The target was Gp51: MHAKEIRRNMTEEALSVEFVMRGHPRISLAELSEACRLSQASTEFIIEQMVCFGVARRGAFGRYSLTNEYENGII

The starting binder was a nanobody (VHH), numbered sequentially: EVQLVESGGGLVQPGRSLTLSCAASGFISSFDIVGWYRQAPGKQRELVAAILRSRIIYADSVKGRFTISRDNAKNSIYLQMNSLRPEDTALYYCAAFSADEPRQYWGQGTQVTVSS

Predicted structure:
């Protein structure tokens, strides 16, 4: 699934998660939940969907980042 | 081809106010999210405030003191900063984002320094 198609299917909440992540590399679930003003459950669902589609990855210490492929528009 | 240019930064005393402006060279109304980030020396960049389609979000540290607004007719985004504290000292960036492309647009930043 291409990044353009993935993003067009995102909810406003999911877009806010991406927006925060582009401004805060290596962010924890708790920090992301707080910054987006979403519940931890909703944030976790969104970020894990993003990981599933190759938009994000889980790094060390439970911190998340966008993948280089997605940030650069490759996928 | 959108360019974002921030202005309005400066040196101010604690408790004072500043208004930051971000002028866009393209149609700001085409962006799904617009916002302000800041980065203090030696710290990670953090989101300060953002306007989404149906929500406005603020960092907890600025809630109640800062107000983000958007004027599509003037093609501009604003950040009204009241009750400034030394902790607000940072380089402030305007950012804009469209769901139609993965690219995010950034300005070069405007410095805000809060010190007595």
């Amino acid at each position: 699934m291409h990044a353009k198609e993935i993003r067009r299917n995102m909810t406003e909440e999911a877009l806010s998660v991406e927006f925060v992540m582009r401004g805060h590399p290596r962010i924890s679930l708790a920090e992301l939940s707080e910054a987006c003003r979403l519940s931890q459950a909703s944030t976790e669902f969104i970020i894990e969907q993003m990981v599933c589609f190759g938009v994000a990855r889980r790094g060390a210490f439970g911190r998340y980042s966008l993948t280089n492929e997605y940030e650069n528009g490759i996928i | 081809e959108v360019q974002l240019v921030e202005s309005g930064g400066g040196l101010v005393q604690p408790g004072r106010s500043l208004t930051l402006s971000c002028a866009a060279s393209g149609f700001i109304s085409s962006f799904d999210i617009v916002g302000w980030y800041r980065q203090a020396p030696g710290k990670q960049r953090e989101l300060v405030a953002a306007i989404l389609r149906s929500r406005i979000i603020y960092a907890d540290s600025v809630k109640g003191r800062f107000t983000i607004s958007r004027d599509n007719a003037k093609n501009s985004i604003y950040l009204q900063m009241n009750s400034l504290r030394p902790e607000d000292t940072a380089l402030y960036y305007c950012a804009a984002f469209s769901a139609d492309e993965p690219r995010q647009y950034w300005g070069q930043g405007t410095q805000v320094t809060v010190s007595s």

All structures and outcomes below were predicted by computation, and no binding was measured.

The first mutant, F97W/A99I, altered CDR3 of a starting design that had no reliable pose on the target, and hence no assignable contacts. Predicted affinity was essentially unchanged. The larger hydrophobic side chains left the pose unresolved, and the starting design remained the baseline, the best design so far.

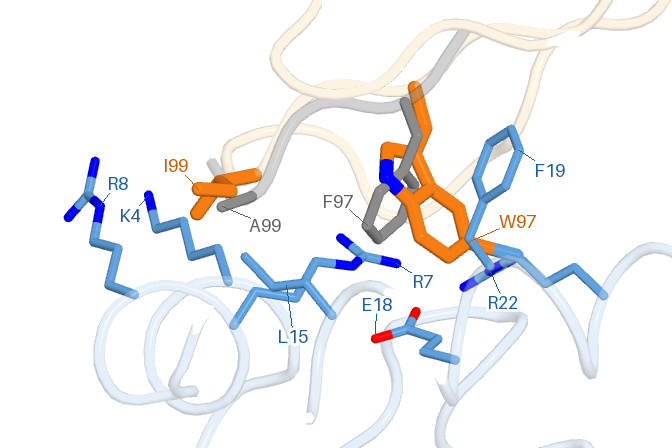
F97W/A99I, with old side chains in gray, new ones in orange, and target K4, R7, R8, L15, E18, F19 and R22 in blue. Each close-up shows one of several predicted models, with close polar atoms joined by dashes; some don't hold up in repeat predictions, and the text doesn't count them.

R55E reversed the charge of a CDR2 residue whose contacts were likewise unknown. The edit was predicted to diminish binding and was dropped. With neither design placed reliably, no contact could explain the difference.

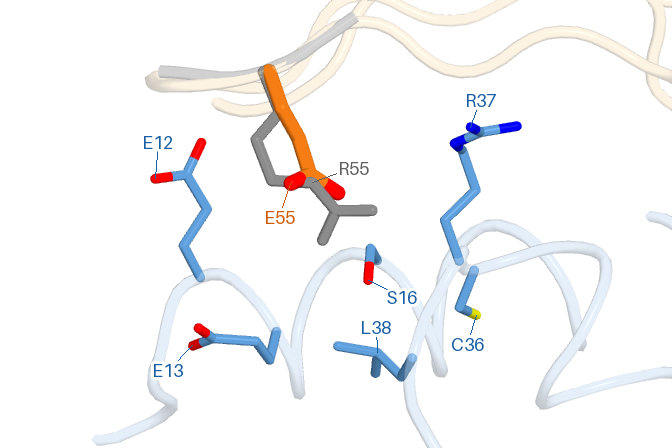
R55E with target E12, E13, S16, C36 and R37.

S98D/D100E added an acidic residue to CDR3 and lengthened another, again at positions without defined partners. Predicted affinity increased, and this mutant became the baseline. A well-defined pose emerged in which binder E100 grazed target K4 and R8, while D98 made no persistent contact. Attraction between the more acidic loop and this basic patch may have helped, although neither edit was tested alone.

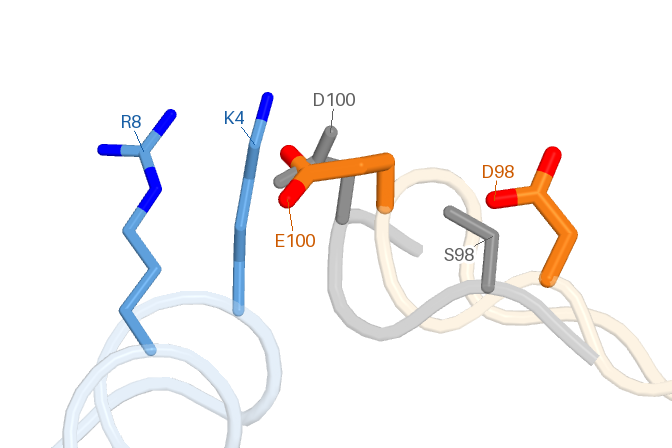
S98D/D100E with target K4 and R8.

L52A shortened a CDR2 leucine that rested against target E12 and S16. The modelled interaction got weaker, so the baseline kept its leucine. The mutant had no dependable pose, suggesting that, in this sequence background, the leucine helped to seat CDR2 against the target helix.

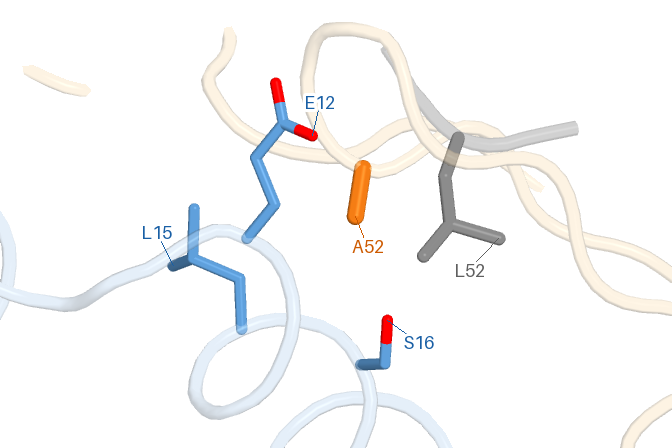
L52A with target E12, L15 and S16.

R55Q/I57M changed two CDR2 residues: R55 had hydrogen-bonded to the backbone of target C36 and R37, and I57 had packed against the same residues. This mutant was expected to be a much weaker binder and was discarded. Its position on the target became uncertain. Glutamine lacks the reach and charge of arginine, and methionine is more flexible than isoleucine, so either edit could have loosened the hold on this helix end.

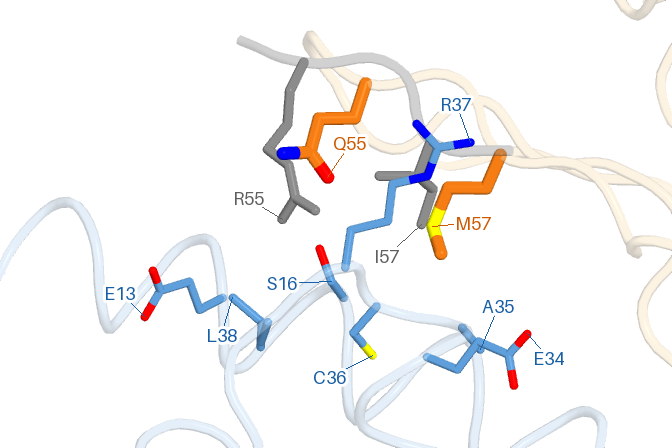
R55Q/I57M with target E13, S16, C36, R37 and L38.

In CDR1, I33W replaced an isoleucine that lay against target L15 and F19. Predicted affinity decreased sharply, and the baseline stood. No reliable pose remained, plausibly because the indole ring, though suitably hydrophobic, was too large for the space beside the helix.

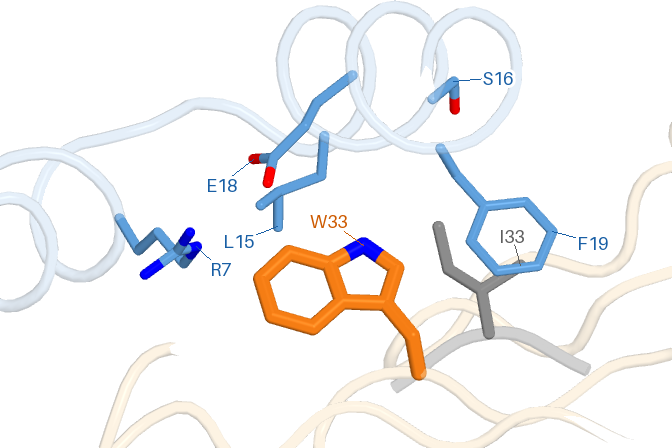
I33W with target R7, L15, S16, E18 and F19.

A95V/F97L altered the start of CDR3, where A95 had touched target F19 and F97 had touched target E18, F19 and R22. The pair was predicted to boost binding and was carried forward. Both new side chains met target F19, and L97 also reached target R7. Elsewhere, binder D32 gained contact with target L15. Framework Y37 exchanged a hydrogen bond to the target F19 backbone for packing against H24, which also bonded to the backbone of binder R45. Redistributing bulk around F19 may have improved the fit, but the credit could not be divided between the edits.

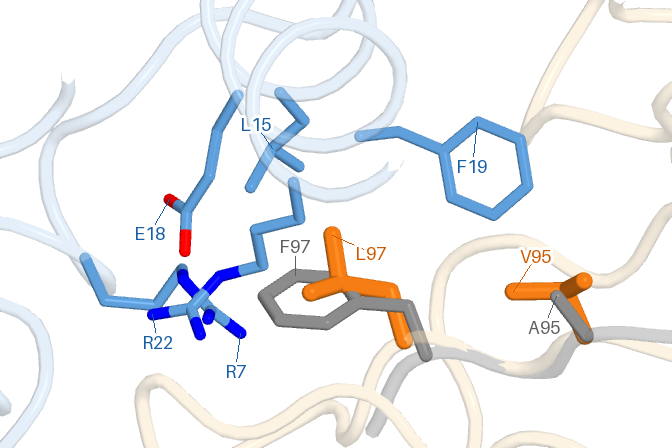
A95V/F97L with target R7, L15, E18, F19 and R22.

P102L removed a CDR3 proline that contacted target Y70 and hydrogen-bonded through its backbone to target R22. The modelled interaction weakened, and the edit was not kept. Leucine touched target A3, R7 and Y70, but the R22 bond disappeared, as did one between the binder E101 backbone and target R7. The rigid proline ring probably held the loop in a shape suited to those bonds.

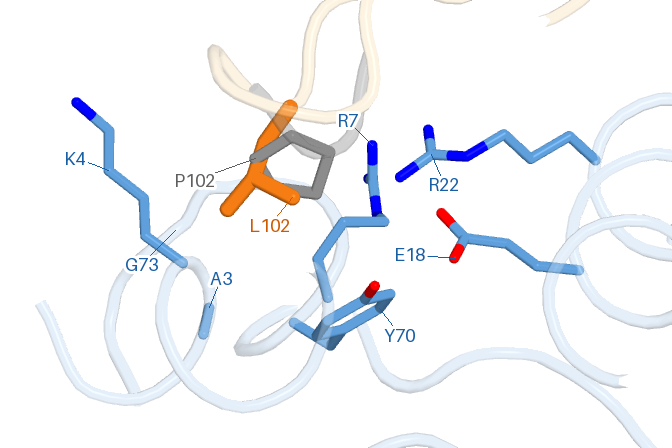
P102L with target A3, R7, R22 and Y70.

L52Y put an aromatic ring where the binder's leucine met target E12 and S16. Predicted affinity fell steeply, leaving the baseline unchanged. The nanobody could no longer be placed with confidence, perhaps because tyrosine crowded the helix.

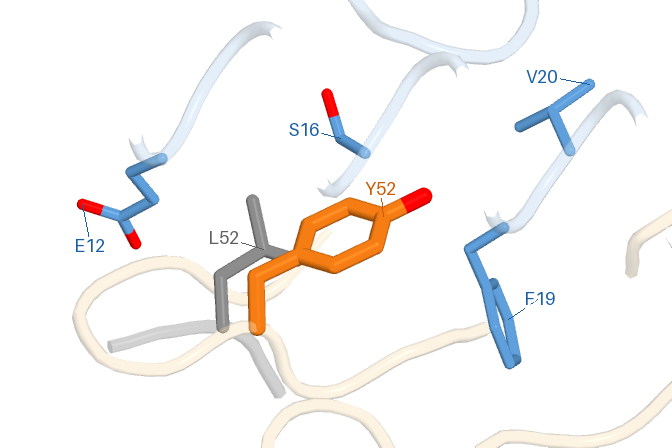
L52Y with target E12, S16, F19 and V20.

I33Y/P102Q replaced both the isoleucine lying on target L15 and F19 and the proline engaging target R22 and Y70. The combination was predicted to diminish binding greatly and was set aside. It gave no settled pose. Either edit might have contributed, since tyrosine resembled the earlier tryptophan in bulk, and glutamine, like leucine, lacked proline's constraint on the backbone.

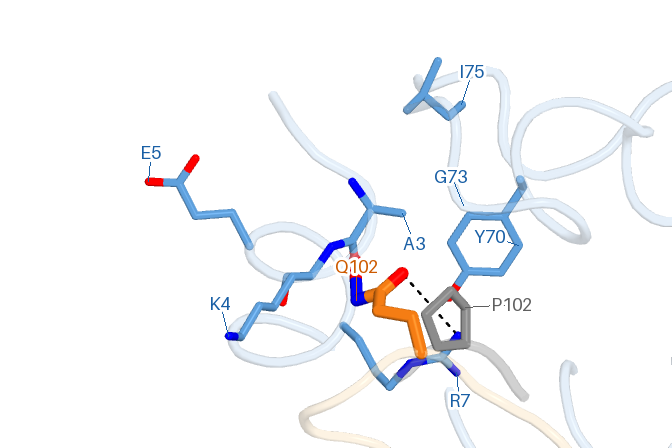
P102Q with target A3, K4, R7, Y70 and G73.

R53N changed a CDR2 arginine whose backbone hydrogen-bonded to target E12. A far weaker binder was expected, so the arginine stayed. The pose became indeterminate, which a backbone contact alone did not explain. The loss of positive charge near the acidic E12 was one possible cause.

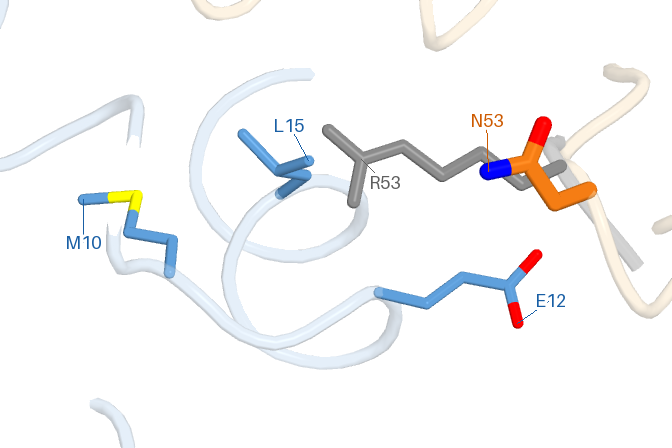
R53N with target M10, E12 and L15.

At the next position, S54N replaced a serine that hydrogen-bonded to target E12 through both backbone and side chain. Predicted affinity decreased, and serine was retained. Asparagine kept the backbone bond and leaned against E12 but made no side-chain bond, and binder Q104 lost its bond to the target F19 backbone. The short hydroxyl group seemed better placed than an amide to meet the carboxylate.

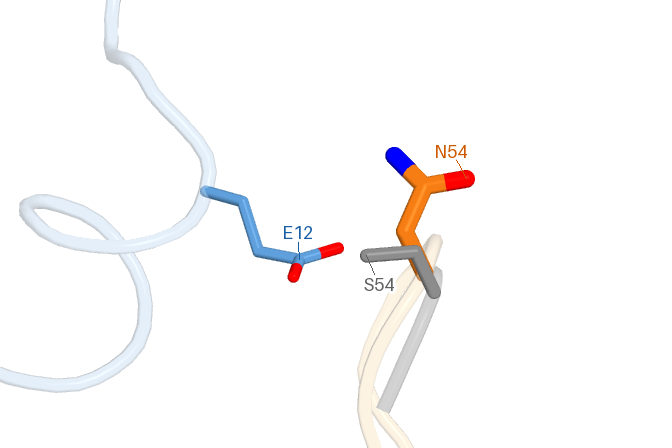
S54N with target E12.

L52Y/R55I edited the leucine beside target E12 and S16 together with the arginine bonded to the target C36 backbone. The modelled interaction became much weaker, and neither edit was adopted. No trustworthy pose was obtained. Isoleucine cannot make arginine's side-chain hydrogen bond, but L52Y alone had already caused a large decline, so the effect of R55I remained unclear.

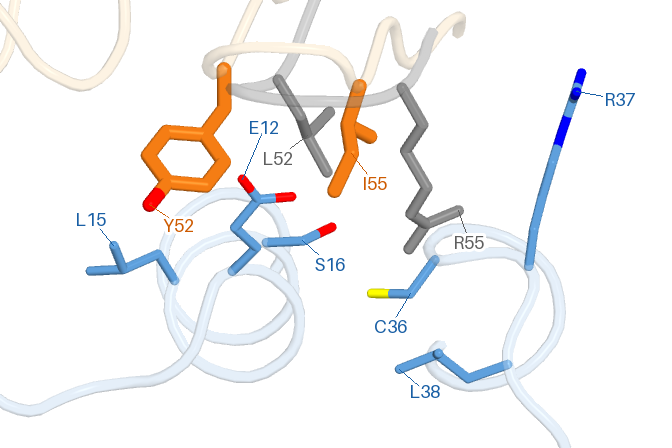
L52Y/R55I with target E12, L15, S16, C36 and R37.

R53L placed a hydrophobic side chain on the binder residue whose backbone bonded to target E12. Predicted affinity dropped markedly, and the baseline was retained. As with R53N, the pose was unresolved. That polar and nonpolar replacements fared alike suggested a need for arginine's length or charge.

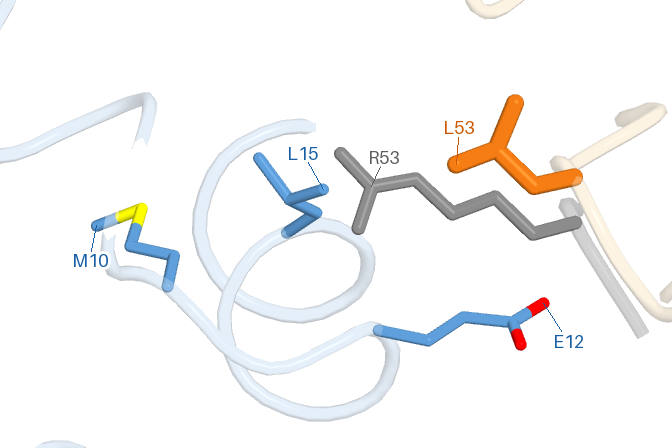
R53L with target M10, E12 and L15.

I33A trimmed the CDR1 isoleucine in contact with target L15 and F19. This mutant was expected to be a stronger binder and became the baseline. A33 still touched F19, binder D32 formed a salt bridge with target R7, and binder L52 shifted from target E12 onto L15 and F19. Backbone bonds from binder R53 to target E12 and from binder E101 to target R7 were lost. The small side chain probably let the helix settle more snugly, consistent with the poor predictions for mutants carrying aromatic residues here.

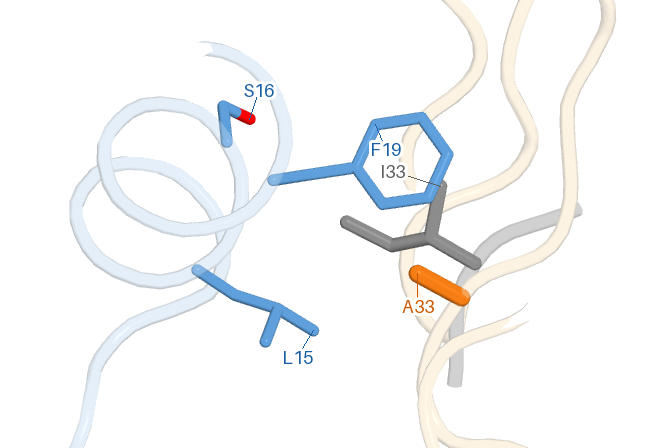
I33A with target L15, S16 and F19.

L52A was then made in this baseline, where the leucine contacted target L15, S16 and F19. The modelled interaction got stronger, and the edit was kept. Alanine still touched L15 and S16, binder Y37 gained a hydrogen bond to the target V20 backbone, and binder R55 came against target E13. Binder K63 also approached target R37, a potentially repulsive pairing. The same edit had lowered predicted affinity before A95V/F97L and I33A were present, so those changes may have reseated the helix and made the leucine's bulk unnecessary.

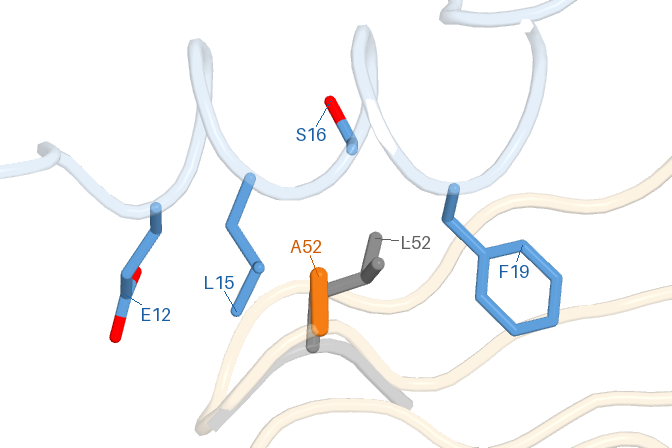
L52A with target E12, L15, S16 and F19.

The best design overall, I33A/L52A/A95V/F97L/S98D/D100E, had a confidently modelled interface and was expected to be a far stronger binder than the starting nanobody. Its sequence was: EVQLVESGGGLVQPGRSLTLSCAASGFISSFDAVGWYRQAPGKQRELVAAIARSRIIYADSVKGRFTISRDNAKNSIYLQMNSLRPEDTALYYCVALDAEEPRQYWGQGTQVTVSS

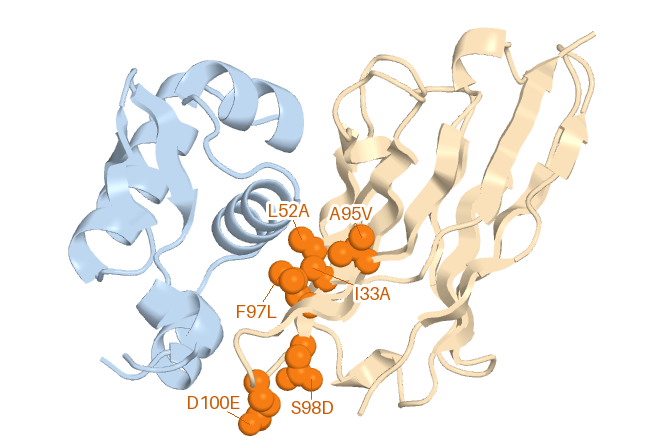
The final complex, with the target in pale blue, the binder in pale orange and side chains that differ from the start as orange spheres.

Taken together, the predictions favored a compact hydrophobic surface around target L15 and F19. Binder A33, L47, A50, V95 and L97 surrounded F19 along with framework Y37, while A52 met target L15 and S16. Alanine was preferred at position 33, and at position 52 only after the neighboring packing had changed. Valine 95 and leucine 97 were supported as a pair.

Polar contacts flanked this center. In CDR2, the predictions favored serine at 54 for bonding to target E12, and long, basic arginines at 53 and 55. In the final model, binder R53 bonded to the backbone of target R7 and M10, and binder R55 to target S16 and the backbone of C36 and R37, where binder I57 also packed. Acidic residues suited the target's basic N-terminal helix, with binder D32 pairing with R7 and binder E101 with K4, and with S98D/D100E favored jointly. Proline was preferred at 102, against target Y70. The changes to avoid, according to the predictions, were aromatic bulk at binder positions 33 and 52, loss of either CDR2 arginine, asparagine at 54, and replacement of the CDR3 proline.